The target is an antitoxin epsilon/PezA domain-containing protein from Selenomonadaceae.

Target sequence: MRTKGGDTMTLEYNVTIHLEVLREGFAELLSDIRRFKDFVGVAAMDQRHPLAIFEKQVIGLYHGILGSGYNTMADVQELKGQLIFARAYIREMETEYAGELQRTGA

Starting nanobody, numbered sequentially along the chain: EVQLQASGGGLVQPGGSLRLSCAASGILFMMSTMSWYRQAPGKQREVVATIDVQDDTNYQDSVEGRFTISRDMAKNTVYLQMNSLKPEDTAVYFCNARQGGFKPRDYWGQGTQVTVSS

Here is the predicted structure of the unmutated complex.
């Protein structure tokens, strides 16, 4: 709902602030994914590797935030949830990679 | 908590159309392959359509050209547009989410009934 005056401008300002924070969170996540890809040694051309796919999806979502694909508080809440799940996802992949090294004697 | 809420089923005449929806919560939707399955009475559950994390789609031969799977990343929802419905499409339709990785996770929604009858 939009109204002219203080309440509408305050709501749109709050959404904008939240989206800026979320954009930074997803950018940090993207950096983390890229560092882990380098650590694991994922070839630049291996687009089927799970980390490469994950990177592509986060890039797409990041551009969606920049491109005003998200513009409500409901969108903000959904993105917050997805960021939490995405952070958990990379942590699981890091843990599994460490387990793979143990199994192969590295 | 993971929830897959399927809806949009109903009774329709042959040649009609329905659009099924499956809203997902509690999963990492961007890394989940979404599928529609169906089960007719006395038959095994069978895959109908799949959309993967790169938006590549795959269809059972009997529905290709008539059904379209799609998804909305902003709403964490997958759809099945069903056109030119036939009596043999009568079944309970289920959505499925498979989150890949080293420990794949598989989640099922409650079914929605589709009945194609005159």
């Amino acid at each position: 709902m939009r109204t002219k005056g203080g309440d509408t401008m305050t709501l749109e300002y709050n959404v904008t602030i939240h989206l800026e924070v979320l954009r930074e969170g997803f950018a940090e996540l993207l950096s983390d994914i890229r560092r882990f890809k380098d650590f694991v040694g994922v070839a630049a051309m291996d687009q089927r590797h799970p980390l490469a796919i994950f990177e592509k999806q986060v890039i797409g979502l990041y551009h969606g935030i920049l491109g005003s694909g998200y513009n409500t508080m409901a969108d903000v809440q959904e993105l917050k949830g997805q960021l939490i799940f995405a952070r958990a996802y990379i942590r699981e992949m890091e843990t599994e990679y460490a387990g793979e090294l143990q199994r192969t004697g590295a | 908590e993971v929830q897959l809420q399927a809806s949009g089923g109903g009774l329709v005449q042959p040649g009609g159309s329905l659009r099924l929806s499956c809203a997902a919560s509690g999963i990492l939707f961007m890394m989940s392959t979404m599928s529609w399955y169906r089960q007719a009475p006395g038959k095994q559950r069978e895959v109908v359509a799949t959309i993967d994390v790169q938006d590549d789609t795959n269809y059972q031969d009997s529905v290709e050209g008539r059904f379209t799977i799609s998804r909305d990343m902003a709403k964490n929802t997958v759809y099945l547009q069903m056109n030119s419905l036939k009596p043999e499409d009568t079944a309970v339709y289920f959505c499925n989410a498979r989150q890949g990785g080293f420990k794949p996770r598989d989640y099922w929604g409650q079914g929605t009934q589709v009945t194609v009858s005159s």

All structures here are computed, so every effect on binding is a prediction and not a measurement.

The first step makes three edits to the nanobody: M31L in CDR1, with Q54Y and D55E in CDR2. M31 rests against target I53, F54, Q57 and Y89, Q54 only grazes target Q47, I53, K56 and Q57, and D55 has no stable partner. Predicted affinity falls sharply, and the starting design remains the baseline. The variant cannot be placed reliably on the target, so there are no new contacts to read. Branched leucine may fit poorly where flexible methionine sat, but the edits cannot be separated.

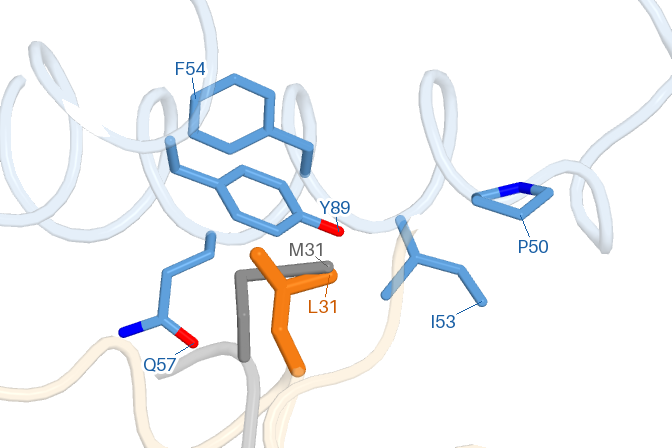
M31L beside target I53, F54, Q57 and Y89, with the old side chain in gray, the new one in orange and target residues in blue. The close-ups each come from a single predicted structure, whose polar contacts are dashed; the text goes by what most predictions agree on, which may be fewer bonds.

The next step combines M31L and D55E with M30Q, in CDR1, where the methionine lies against target Q57. The predicted effect is strongly negative, again without a trustworthy binding position. Suspicion falls on the two shared edits, particularly M31L because that position touches the target, though a polar residue at 30 could also hurt.

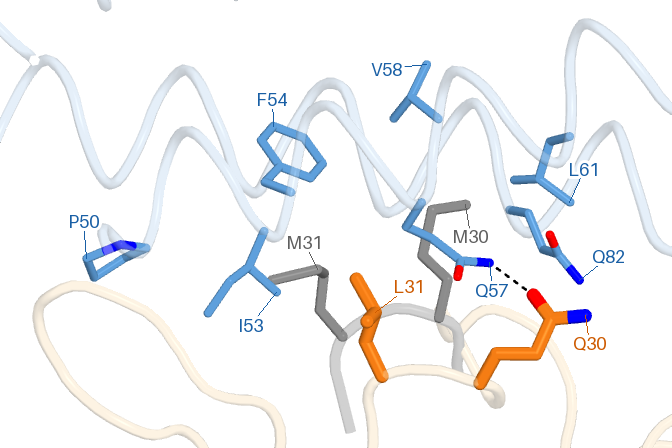
M31L and M30Q with target I53, F54, Q57, V58 and L61.

Then come G26A and F29P in CDR1, plus Q99R in CDR3. G26 brushes target F85, the backbone of F29 hydrogen-bonds to target Q82, and Q99 leans on target Y89. This variant comes out far behind in the prediction, with its placement uncertain. Replacing a glycine and introducing a proline both restrict the backbone, so CDR1 may be distorted. That leaves little to conclude about the arginine.

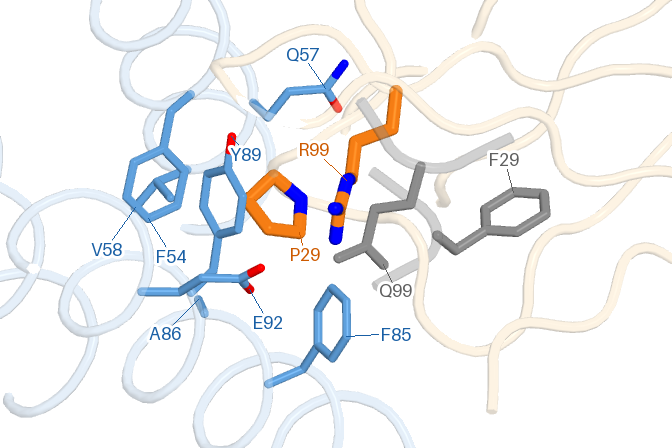
Q99R and F29P with target F54, F85, A86, Y89 and E92.

F102M changes a CDR3 phenylalanine that contacts target M93 and E96. Predicted affinity is essentially unchanged, and the baseline stays. Methionine keeps the E96 contact and loses M93, which suggests that the ring contributes little beyond another hydrophobic side chain in this version of the loop.

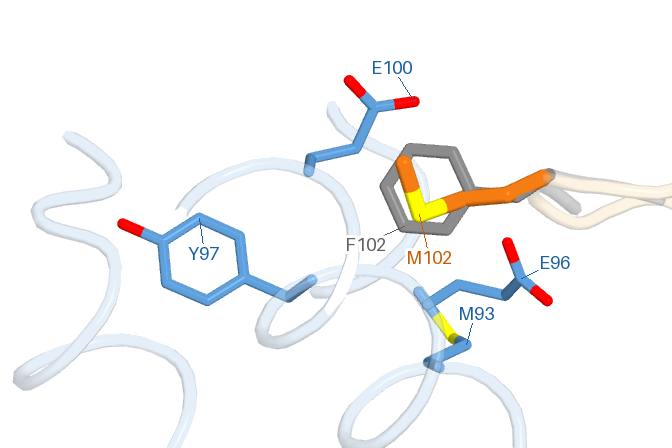
F102M with target M93, E96, Y97 and E100.

G100V adds a side chain to a CDR3 glycine whose backbone hydrogen-bonds to target Y89. The predicted effect is positive, and this design becomes the baseline. Valine keeps the same hydrogen bond, so that contact does not explain the gain. One possibility is that valine, with fewer backbone conformations available, steadies the loop in its bound shape.

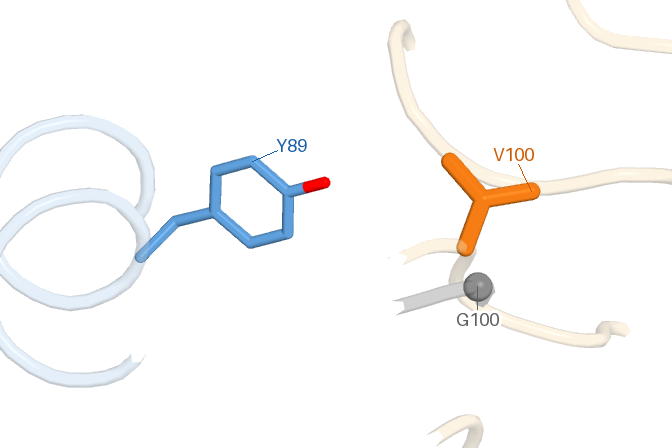
G100V next to target Y89.

F102M is now tried with V100 in place, where the phenylalanine reaches target H49 as well as M93 and E96. This time predicted affinity falls. Methionine again holds only E96, so it presumably gives up more now that the ring is better seated. The same edit can be neutral in one background and costly in another.

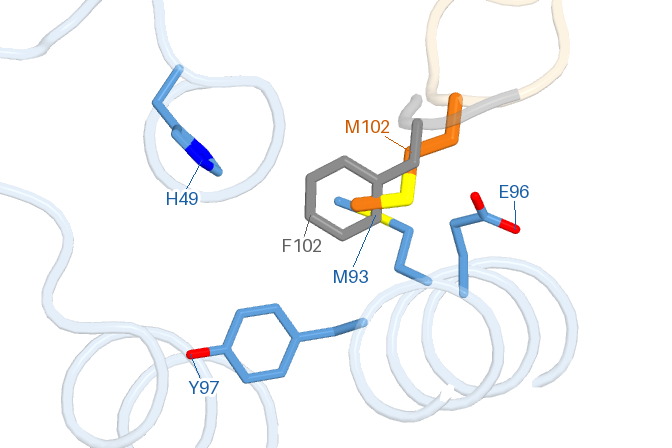
F102M with target H49, M93, E96 and Y97.

M31I alters only the methionine, which in this baseline nestles against target I53, F54 and Y89. It comes out far behind in the prediction, and no dependable complex emerges. Since isoleucine is also hydrophobic, shape is the likely problem: it branches close to the backbone, while methionine is slender and can bend between its neighbors.

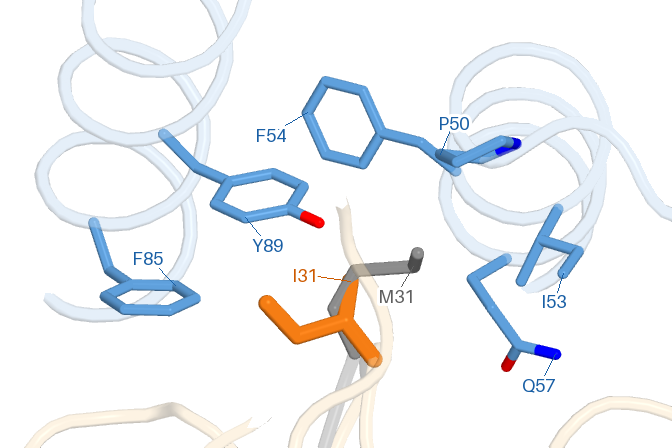
M31I among target P50, I53, F54 and Y89.

One position earlier, M30F replaces a methionine that touches target F54 and Q57. The predicted effect is negative, so M30 stays. The ring retains both partners and extends to target V58 and L61, so the contacts offer no explanation. A rigid ring may carry some strain here, and touching more of the target is evidently not enough.

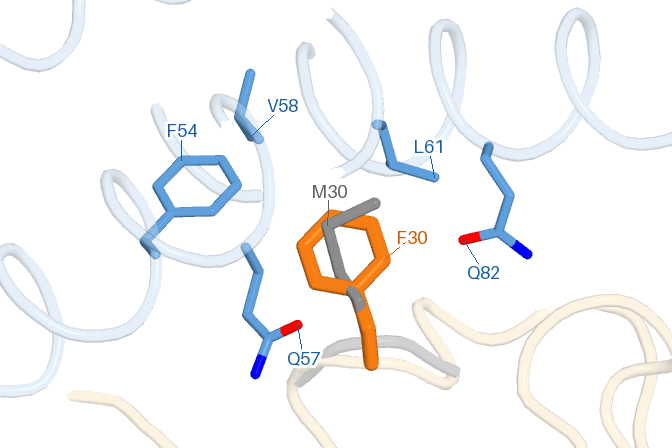
M30F with target F54, Q57, V58 and L61.

The following step brings L28W in CDR1 together with Q99R and K103I in CDR3. L28 sits against target F54, F85, A86 and Y89, Q99 against target Y89, and K103 against target E96. Predicted affinity rises, and all three edits enter the baseline.

W28 keeps the leucine's partners and adds a hydrogen bond to target Q82, while the backbone bonds from nanobody I27 and F29 to that residue disappear. R99 stays on Y89 and forms salt bridges with target E92 and E96. I103 contacts target E96 and E100, with a backbone hydrogen bond to E96. Nearby, nanobody F102 reaches target F36, and M30 trades target F54 for L61 and a backbone bond to Q57. A large aromatic on a hydrophobic patch and a positive charge beside glutamates both make chemical sense, but no single edit can claim the gain.

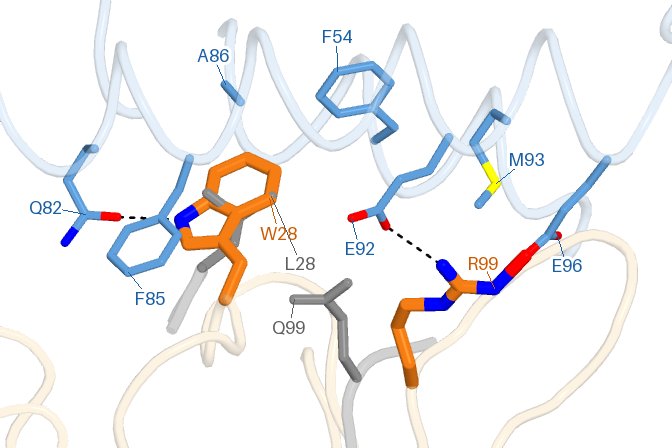
L28W and Q99R with target F54, Q82, F85, A86, E92 and E96.

G26L, G101R and F102S are tested together. G26 skims target F85, and G101 lightly touches target P50, Y89, M93 and E96. F102 is by now surrounded by target F36, V40, H49, L51, M93, E96 and Y97, with its backbone bonded to E96. Predicted affinity drops steeply, and the model finds no convincing way to seat the variant. Serine would leave that largely hydrophobic pocket unfilled, and bulky replacements for the glycines may add crowding.

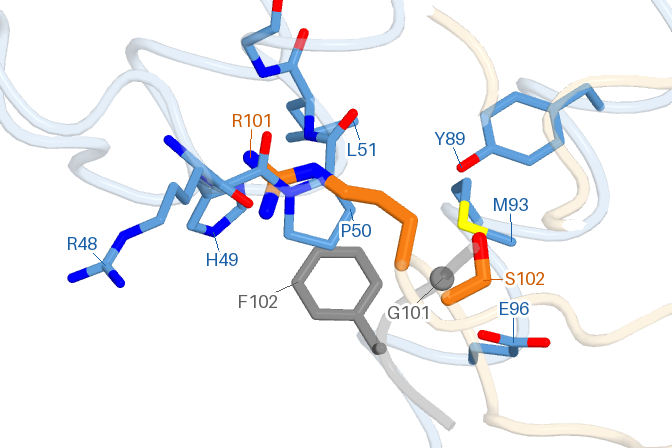
F102S and G101R, laid onto the earlier design's pose, with target H49, P50, L51, Y89, M93 and E96.

Three consecutive CDR3 residues change in G101Q, F102Y and I103Q: the glycine at the pocket's edge, the phenylalanine inside it, and the isoleucine on target E96 and E100. The variant comes out behind in the prediction. Q101 contacts E96, Y102 no longer reaches target F36, V40 or L51, and Q103 keeps only the backbone bond to E96. Nanobody R99 and R105 also lose their salt bridges to E96, and R99 leaves target Y89. The more polar loop seems to sit less snugly, perhaps because the tyrosine hydroxyl is unwelcome deep in the pocket.

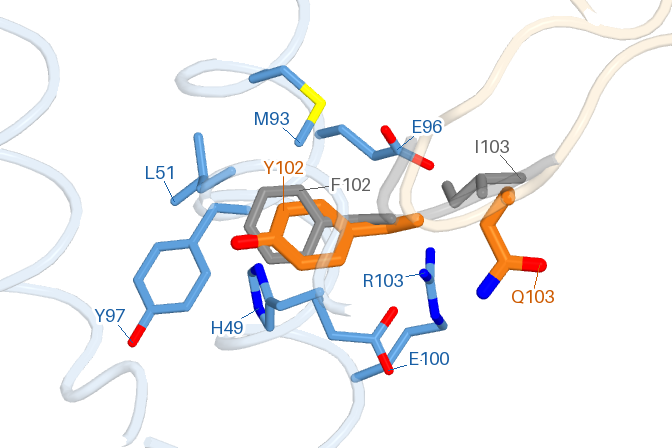
F102Y and I103Q with target H49, L51, M93, E96, Y97 and E100.

I27W enlarges a CDR1 residue that has only a glancing contact with target F85. The predicted effect is negative. Tryptophan engages F85 no better, while neighboring W28 swaps its hydrogen bond to target Q82 for a plain contact. Nanobody M30 loses target L61 and F102 loses target L51, so the extra bulk appears to unsettle useful interactions.

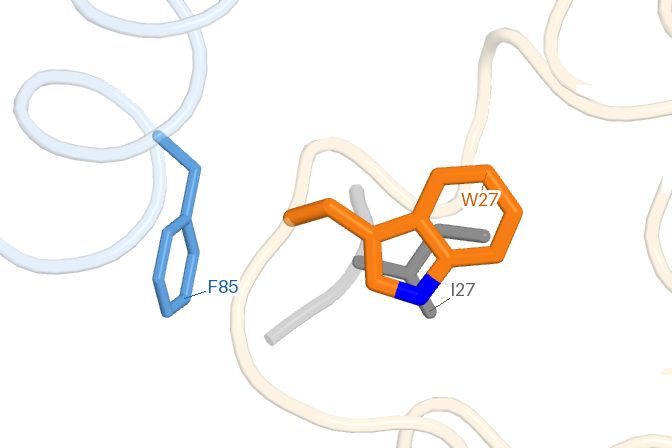
I27W near target F85.

Next, R99E reverses a charge, while V100G and I103K restore starting residues. R99 touches target Y89 and pairs with E92 and E96, V100 meets target P50 and bonds to Y89, and I103 lies along target E96 and E100. Predicted affinity falls. E99 has no lasting partner, G100 keeps the Y89 bond without the P50 contact, and K103 merely touches E96. Nanobody F102 also loses target V40, and M30 its bond to target Q57. Repulsion between glutamates is a plausible cause, as is undoing the valine that helped on its own.

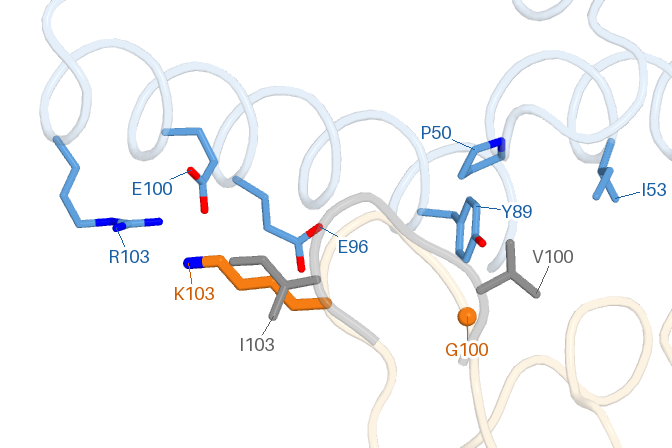
I103K and V100G with target P50, Y89, E96 and E100.

M31F puts an aromatic ring in place of the methionine between target I53, F54 and Y89. The prediction puts it far behind the baseline. Phenylalanine touches the same residues plus target Q57, but nanobody M30 loses its backbone bond to Q57. Taken with the isoleucine result, this suggests a tight site that accommodates a flexible chain much better than a branched or rigid one.

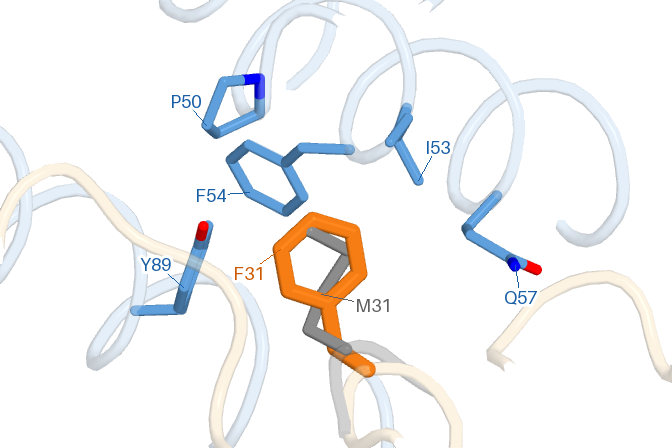
M31F with target I53, F54, Q57 and Y89.

Q54E and D55G in CDR2 arrive with R105K in CDR3. Q54 is in faint contact with target K56, D55 has no regular partner, and R105 forms a salt bridge with target E96. The design comes out ahead in the prediction and becomes the baseline. E54 now forms a salt bridge with K56, G55 stays clear of the target, and K105 preserves the bridge to E96. The new charge pair is the most visible explanation, although the other two edits may contribute.

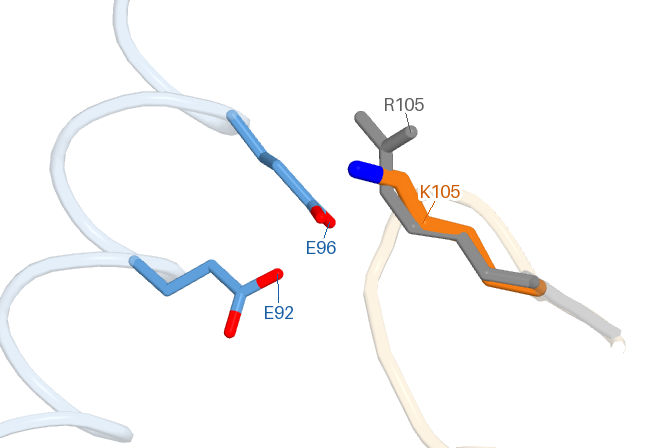
R105K with target E92 and E96.

Another step combines W28Q, G101S and F102L. W28 covers target F54, F85, A86 and Y89 and bonds to Q82, G101 sits loosely near target P50, and F102 fills the pocket running from target F36 to Y97. The predicted effect is strongly negative. Q28 retains only F85, and S101 remains marginal. L102 touches target P50, M93, E96 and Y97 but misses F36, V40, H49 and L51, while nanobody R99 loses its bridge to E96. Removing both aromatic anchors probably accounts for much of the drop.

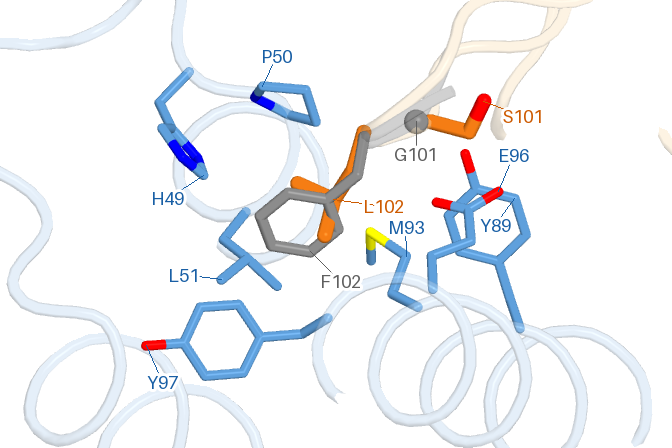
F102L and G101S with target H49, P50, L51, M93, E96 and Y97.

I27W, M31Y and E54Y introduce three aromatics. I27 hardly reaches target F85, M31 occupies its site at target I53, F54 and Y89, and E54 pairs with target K56. Predicted affinity falls a long way. W27 spreads over target E78, G81, Q82 and F85, and Y31 loses I53 while picking up Q57 and F85. Y54 gives up the salt bridge, touching target I53 and K56 and bonding to the backbone of Q47. Nanobody D52 gains a bridge to target R48, but W28 loses target F54, A86 and its Q82 bond. The new bulk seems to displace the tryptophan anchor, and the result fits the other replacements of M31.

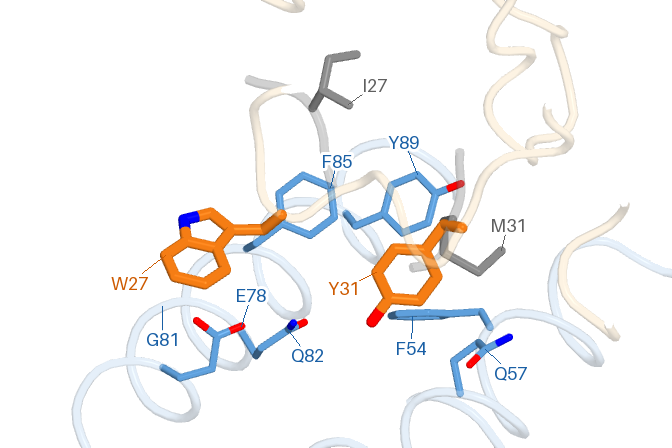
M31Y and I27W with target F54, Q57, E78, Q82, F85 and Y89.

The best design overall carries L28W, Q54E, D55G, Q99R, G100V, K103I and R105K. It comes out far ahead of the start in the prediction, with a confidently modeled interface.

Its sequence is: EVQLQASGGGLVQPGGSLRLSCAASGIWFMMSTMSWYRQAPGKQREVVATIDVEGDTNYQDSVEGRFTISRDMAKNTVYLQMNSLKPEDTAVYFCNARRVGFIPKDYWGQGTQVTVSS

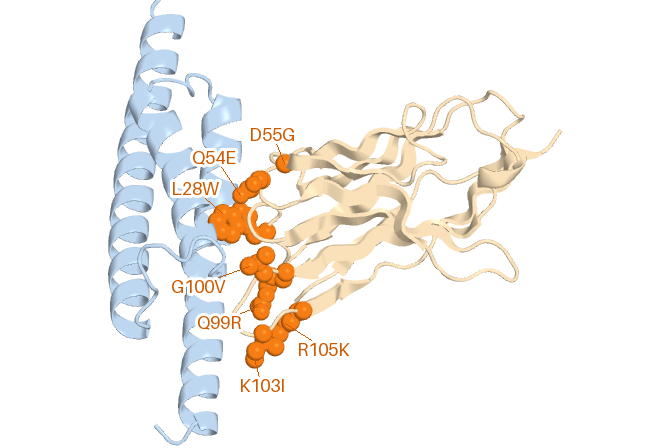
The whole final complex, with the target in pale blue, the nanobody in pale orange and side chains that differ from the start as orange spheres.

For this target, the predictions favor hydrophobic anchors of the right shape, flanked by complementary charges. In CDR1, that means tryptophan at 28 over target F54, F85, A86 and Y89, bonded to Q82, and flexible methionines at 30 and 31, the latter fitted among target I53, F54 and Y89. In CDR3, they favor valine at 100, beside target P50 and Y89, and phenylalanine at 102 in the pocket lined by target F36, V40, L51, M93 and Y97.

Around these, the favored design offers R99 and K105 to the acidic patch at target E92 and E96, lays I103 against E96, and pairs E54 with target K56. These residues and W28 all arrived in groups, so their individual worth is less certain than that of V100.

The predictions argue against branched or aromatic residues at 31, added bulk at 27 or 30, and smaller or more polar residues at 102. More tentatively, they disfavor an acid at 99 and replacing the glycines at 26 and 101. Extra contacts are a poor guide when they come at the expense of the existing anchors and hydrogen bonds.